The target is a four helix bundle protein from the PVC group.

Target sequence: MREDEPVYASKASTSNAQRSTPNAQRRKTAHFDLEDRLLDFSGRIIHLVDALPNTRAANHVAGQLLRCGTSPYGNHGEVEAAESRRDFVHKLRICLKELKETRRWLRLLQKAGFVPEQKMGAILGETEELIKIFFTSVRTAEKNSEKDSN

Starting binder sequence: SRLERRLAFLERLIRAAARYARGDREEAEEIIADLRRRFRAATSDEEKREVFREFLRLIRRLERRI

Computed backbone of the complex, before any changes:
């Protein structure tokens, strides 16, 4: 009997690097890309506020929306450097709170008619998805913090 | 690249914050230049991430002036 099969196993090791399926790649991308997703969201917020009319009311909403809409990216970036589990949970809660505030300002813009409703639907839809992600993350982190503390 | 996209975002965010925080454009461009210099000087991925966090904190300070 020859040793050809051990050599073929070595080739199988090479193809292990390529065994990621589309579904597995999608899951890795979602986990890996949350920071990029928040970056893209923040860019859409900047683009939106830059398109608002130069009126006192629109400028007020633009400033508030810029602050709260970009804050989740900044606070999420600090989550990976959190000094404690409690600090980690706190920063996730801030991200969730800021996203909920962002939703309120976006709904105000939509009602005020400053932006076409079709454009508002897309950013509001993404805002809802991000709220769901951070709500789940906060609940998971709270459970893990309670176990470690207790 | 991913790093370049993040730098471009930080530049856009600083410029946007300065517009609404009643800052002037010259101040925003000075912050951008400082960001680029400090990022270029960083030697590890962790140092680069810390530079990003530092400028995100600065941006939040600008946003408080809105």
């Amino acid at each position: 009997m020859r040793e050809d099969e051990p050599v073929y196993a070595s080739k199988a090791s090479t193809s292990n690097a390529q065994r990621s399926t589309p579904n597995a790649q999608r899951r890795k991308t979602a986990h890996f890309d949350l920071e990029d997703r928040l970056l893209d969201f923040s860019g859409r917020i900047i683009h939106l506020v830059d398109a608002l009319p130069n009126t006192r009311a629109a400028n007020h909403v633009a400033g508030q929306l810029l602050r709260c809409g970009t804050s989740p990216y900044g606070n999420h970036g600090e989550v990976e450097a959190a000094e404690s589990r409690r600090d980690f949970v706190h920063k996730l809660r801030i991200c969730l709170k800021e996203l909920k505030e962002t939703r309120r300002w976006l709904r105000l813009l939509q009602k005020a008619g400053f932006v076409p409703e079709q454009k508002m639907g897309a950013i509001l839809g993404e805002t809802e998805e991000l709220i769901k992600i951070f709500f789940t993350s906060v609940r998971t982190a709270e459970k893990n913090s309670e176990k470690d503390s207790n | 690249s991913r790093l370049e996209r993040r730098l471009a975002f930080l530049e856009r965010l600083i410029r946007a914050a300065a517009r609404y925080a009643r800052g002037d454009r010259e101040e925003a461009e000075e912050i951008i230049a400082d960001l680029r210099r400090r990022f270029r000087a960083a030697t590890s991925d962790e140092e680069k991430r810390e530079v990003f966090r530092e400028f995100l904190r600065l941006i939040r300070r600008l946003e408080r002036r809105i």

All structures and binding effects here were predicted from computer models of the interface, not measured.

The first trial was Y20→M + L56→M. On the binder's first helix, Y20 lay against target V49, A62 and G63; on its third, L56 grazed target Y73 and G74. The variant was predicted to bind more strongly than the starting design and became the current lead. M20 traded target G63 for L66, while M56 brushed target T70. Flexible methionine may fit the nonpolar patch better than tyrosine, though neither mutation was tested alone.

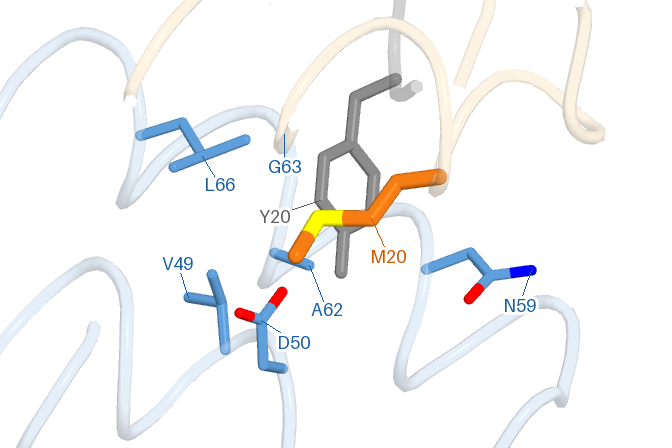
Y20→M near target V49, A62, G63 and L66, with the old side chain gray, the new one orange and target residues blue. Each close-up shows one of several predicted models, with close polar atoms joined by dashes; the description keeps to bonds found in a majority of the models.

Next came F9→M + E63→R. Binder F9 sat among target L39, S42, T70 and Y73, and binder E63 against target L66 and R67. With these installed, predicted binding was far poorer, and no reliable pose emerged. Losing the broad ring, or placing a positive charge beside target R67, could be responsible.

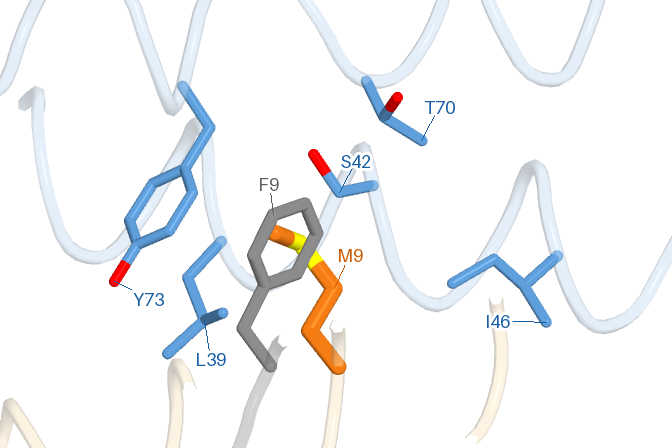
F9→M with target L39, S42, I46, T70 and Y73.

F9→A + R22→Y + R53→N + E63→T revisited both positions, along with binder R53, salt-bridged to target E78, and loop residue R22, which had no stable partner. The combination greatly weakened predicted binding and left the docking uncertain. Alanine probably could not fill the space the ring had occupied, and asparagine lacked the bridging charge.

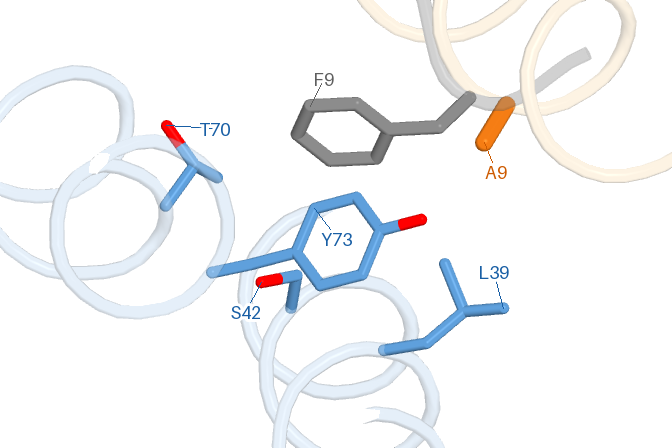
F9→A overlaid on the earlier pose, with target L39, S42, T70 and Y73.

In A16→K + R49→K + L62→V + E63→H, binder A16 had just reached target I46, D50 and L66, and R49 rested on target A81. Binder L62 had no regular contact, while E63 met target L66 and R67. The modelled complex held together more tightly, making this the current lead. K16 laid its hydrocarbon stem on target I46 and L66 and formed a salt bridge with D50; the other positions kept their contacts. Lysine's double role is a plausible, though unisolated, source of the gain.

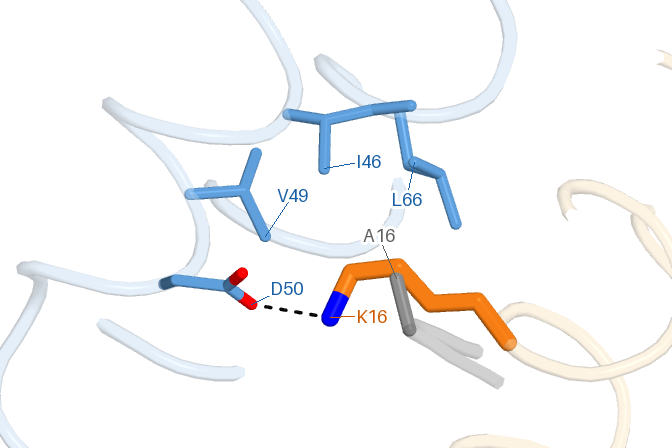
A16→K with target I46, V49, D50 and L66.

A17→S + K49→R altered binder A17, at the edge of target L66, and K49, against target A81. Our calculations indicated that the pair strongly disfavored complex formation. The binder shifted, R49 lost its contact, and binder L13 and K16 left target T70 and L66 respectively. Poorer seating of the first helix may have been the cost.

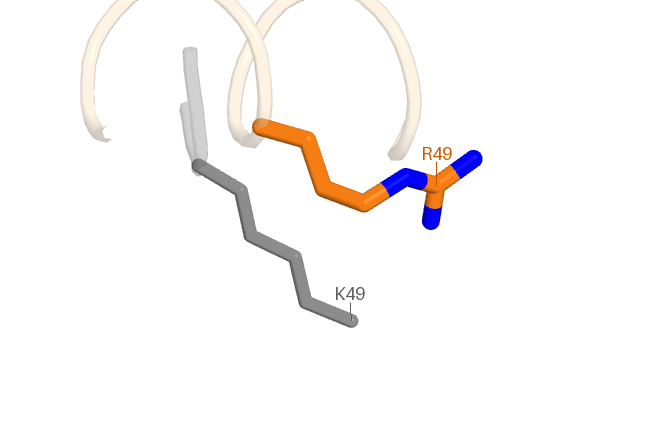
K49→R, with the old binder overlaid on the new pose.

R2→F + L13→I replaced binder R2, salt-bridged to target E35, and L13, which lay on target L66 and T70. The result was probably a much worse binder, with no dependable placement in the model. Phenylalanine cannot pair with an acid, and isoleucine, branched close to the backbone, may pack differently from leucine.

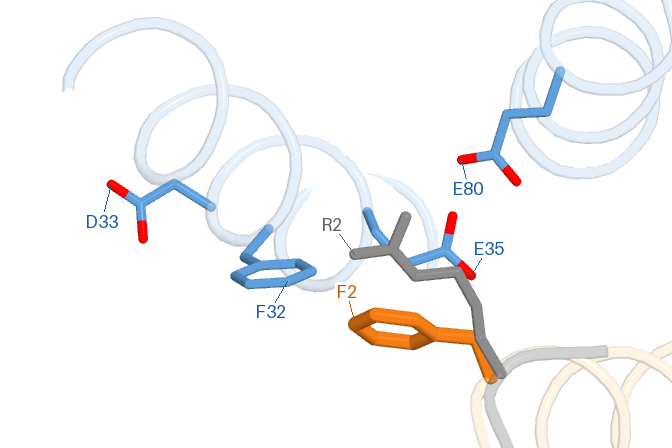
R2→F with target F32, D33, E35 and E80.

A17→S was then tried alone, at the same marginal contact with target L66. This variant was expected to bind far more weakly than the current lead. S17 still grazed that leucine, but the binder moved, again parting L13 from target T70 and K16 from target L66. Serine alone thus sufficed to unsettle this design, although its own contacts did not show why.

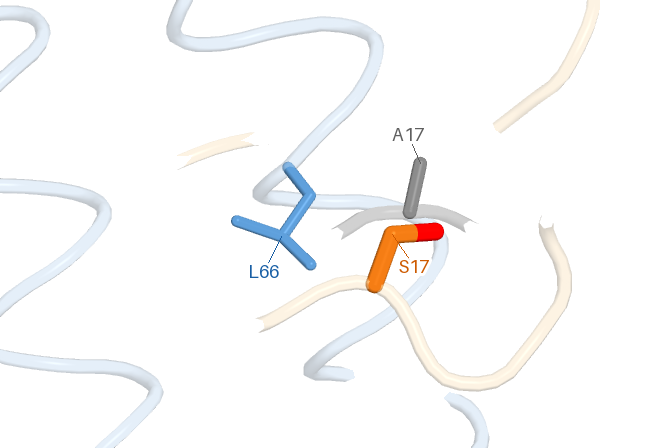
A17→S beside target L66.

The next trial was R6→K + F52→Y + M56→L + H63→N. Binder R6 bridged target E35 and E80, F52 and M56 covered target G74, G77 and E78 between them, and H63 met target L66 and R67. With all four in place, the binder was computed to be far inferior and found no convincing pose. Even modest substitutions may add up when each disturbs a contact.

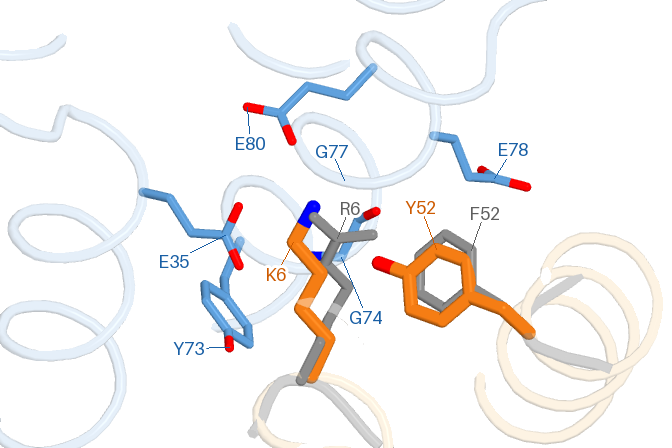
R6→K + F52→Y overlaid on the earlier pose, with target E35, Y73, G74, G77, E78 and E80.

R5→M + K49→R changed binder R5, paired with target D36, and K49, on target A81. The pair had little effect on predicted binding, so the current lead stood. M5 only skimmed target Y73, while R49 retained target A81. The lost salt bridge seemed dispensable, perhaps because binder R2 and R6 still engaged nearby acids.

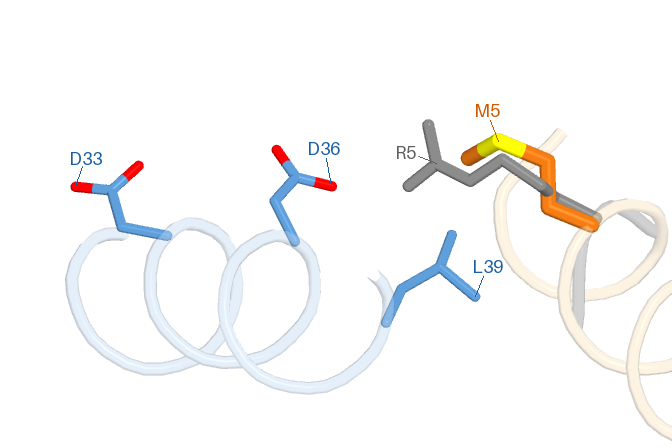
R5→M with target D33, D36 and L39.

A18→V concerned a first-helix position with no lasting target contact. The complex was predicted to be tighter, and the variant became the current lead. V18 also stayed clear of the target, but binder R53 gained contact with target A81. Any benefit was presumably indirect, perhaps through packing within the binder.

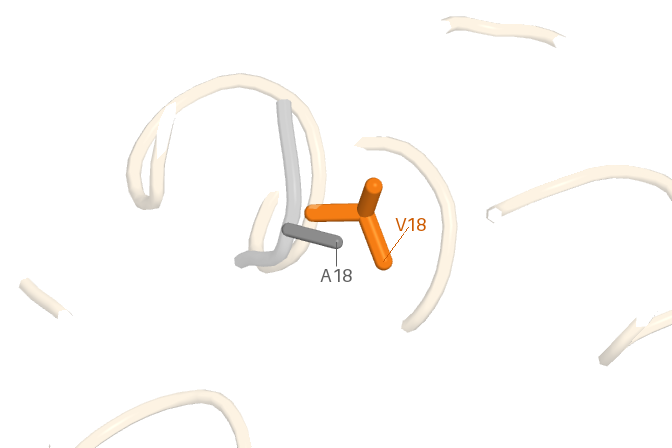
A18→V, with no target residue close enough to draw.

R5→H + K16→R + R53→I + R57→L involved binder R5, K16 and R57, salt-bridged to target D36, D50 and E78 respectively, and R53, against target G77, E78 and A81. Calculations indicated that these mutations heavily disfavored binding, and no pose could be trusted. Stripping several positive charges from opposite an acidic surface was a likely cause.

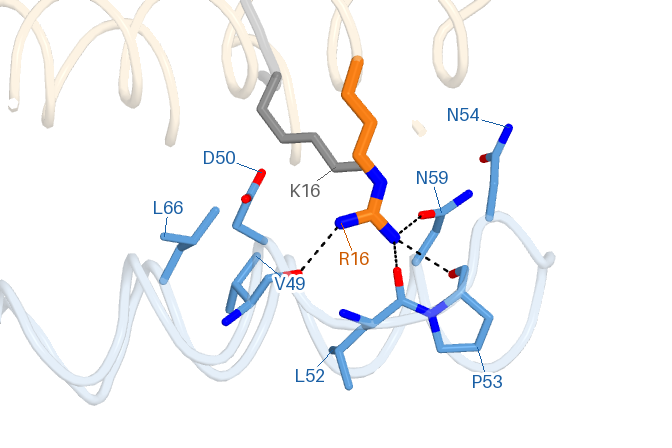
K16→R with nearby target residues including V49, D50 and L66.

R6→V + F9→L + L13→I + R57→E followed. Binder R6 and R57 paired with target E35 and E78, F9 contacted target L39, S42, I46 and Y73, and L13 contacted target I46, L66 and T70. The variant was probably a far weaker binder. It docked differently: V6 met target L39, L9 moved toward target G43 and H47, I13 toward target V49 and D50, and E57 lost contact. Reshaping the hydrophobic center while removing flanking bridges may have let the helix slide.

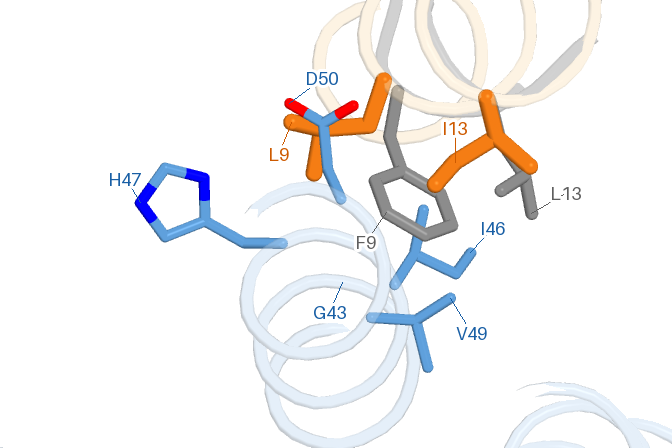
F9→L + L13→I with target G43, I46, H47, V49 and D50, the old binder overlaid on the new pose.

S1→D + A17→S combined the binder's first residue, which had no settled contact, with the alanine bordering target L66. Binding was expected to fall far below that of the current lead, and the model gave no clear pose. Besides any effect of serine, aspartate may have been repelled by the target acids near the binder's N-terminus.

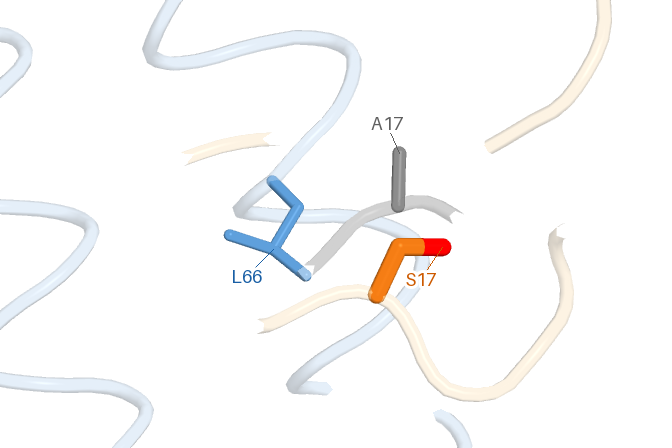
A17→S next to target L66.

In R2→V + K16→V + K49→Y + R57→N, binder R2 had bridged target D33 and D36, K16 target D50, and R57 target E78, while K49 brushed target E80. Once these were installed, the binder was predicted to be much inferior. V16 still touched target L66, but the other new residues made no consistent contact. Binder R19 picked up target D50, apparently too little to offset the lost charge pairs.

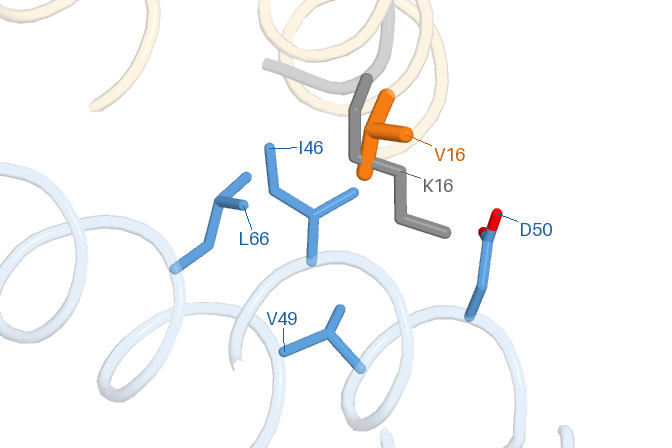
K16→V with target I46, V49, D50 and L66.

E26→R + A28→I + K49→R + H63→E changed two second-helix residues away from the target, plus binder K49, near target E80, and H63, on target L66 and R67. The set sharply weakened predicted binding and yielded no credible pose. Earlier designs had docked with R49 and E63, so the second-helix mutations may have disturbed the binder's fold, but contacts could not settle this.

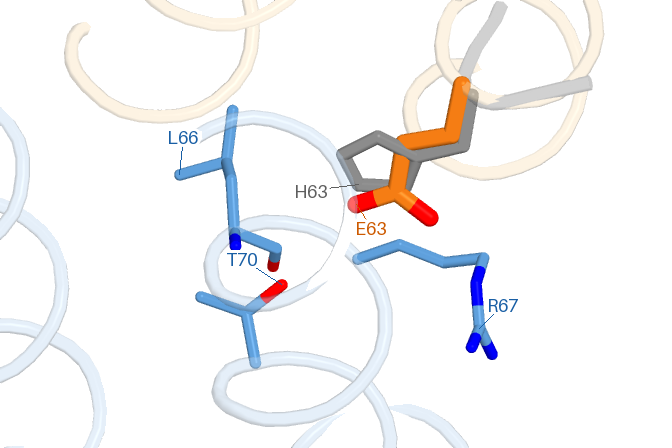
H63→E overlaid on the earlier pose, with target L66, R67 and T70.

R64→A shortened a third-helix side chain that did not regularly reach the target. The modelled complex was about as tight as that of the current lead, which was kept. A64 likewise had no partner, suggesting that this charge contributed little.

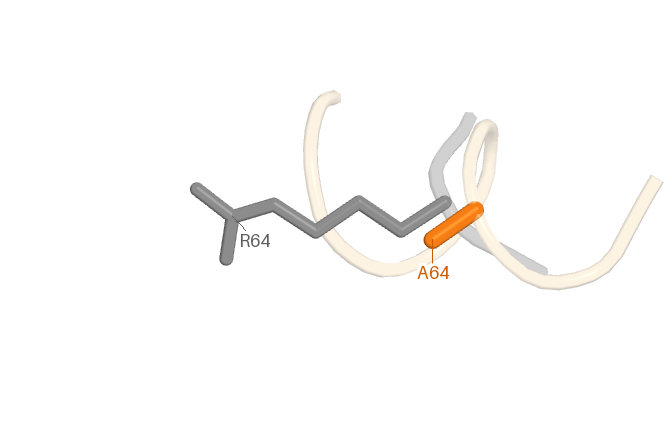
R64→A, with no target residue near enough to show.

A17→S + R38→Q paired the position beside target L66 with a second-helix arginine outside the interface. Our calculations found the pair roughly neutral, and it was not adopted. S17 still skimmed target L66, Q38 made no contact, and binder R2 exchanged target D36 for E35 and E80. Serine's effect evidently depended on the surrounding sequence, in a way the contacts did not explain.

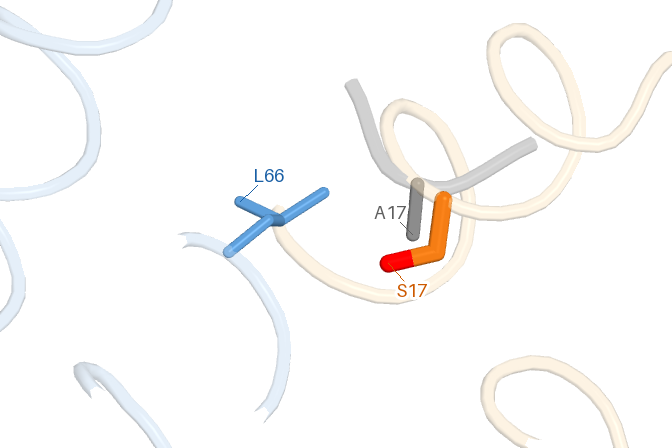
A17→S alongside target L66.

R12→N replaced a first-helix arginine that leaned on target I46. This was probably a neutral change for binding, leaving the current lead in place. N12 lost the contact, which may have mattered little because binder F9 and L13 also covered that isoleucine.

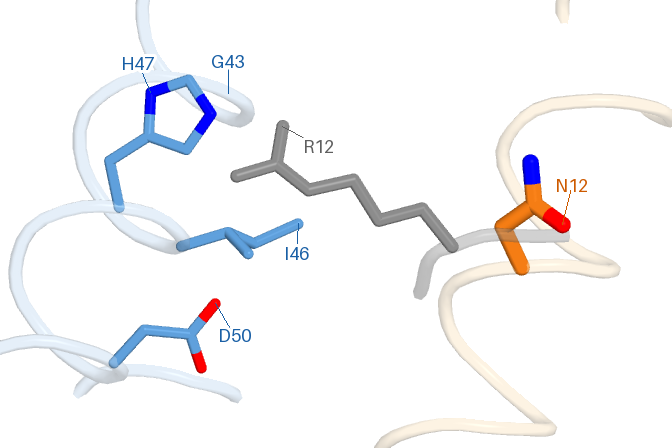
R12→N with target G43, I46, H47 and D50.

I59→V + R64→A trimmed two third-helix residues without persistent target contacts. Predicted binding was on par with the current lead. Neither new residue engaged the target, and binder R2 again switched acidic partners, suggesting that its salt bridges were interchangeable.

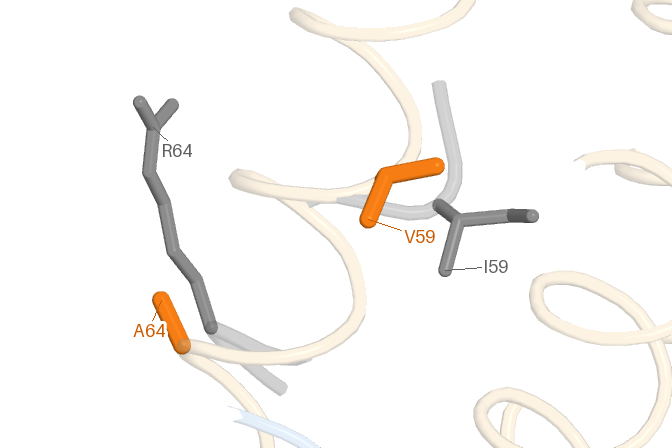
I59→V + R64→A, with no target residue within drawing range.

The best design overall was therefore the A18→V variant, carrying A16→K + A18→V + Y20→M + R49→K + L56→M + L62→V + E63→H. It had a confidently modelled interface and was predicted to bind far better than the starting design.

Final binder sequence: SRLERRLAFLERLIRKAVRMARGDREEAEEIIADLRRRFRAATSDEEKKEVFREFMRLIRRVHRRI

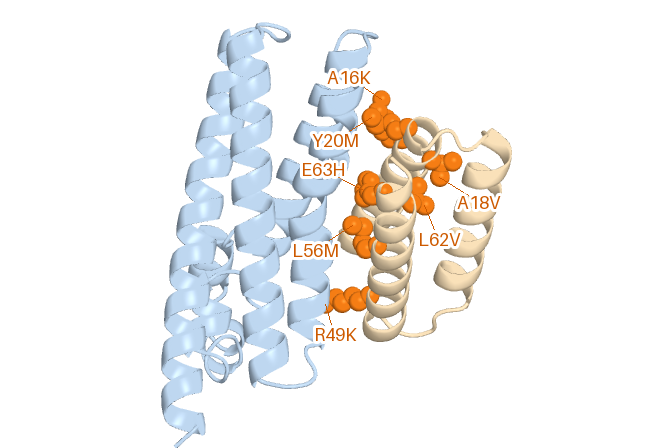
The final complex, with the target pale blue, the binder pale orange and side chains that differ from the start as orange spheres.

The predictions favor a hydrophobic stripe along the binder's first helix: an aromatic F9 against target L39, S42, I46 and Y73, L13 against target I46, L66 and T70, and a flexible M20 against target A62, G63 and L66. Binder K16 adds a long stem for packing and a positive tip for target D50. On the binder's third helix, M56 lies on target Y73 and G74, and H63 on target L66 and R67.

Around this center, the models favor positive side chains: binder R2 and R6 toward target D33, E35 and D36, and binder R53 and R57 near target E78. Valine is preferred to alanine at binder position 18, while positions 5, 12, 59 and 64 appear tolerant. The predictions argue against replacing binder F9 or L13, removing several salt bridges together, or risking serine at position 17. Most of these preferences come from combined mutations, so the share of each residue remains uncertain.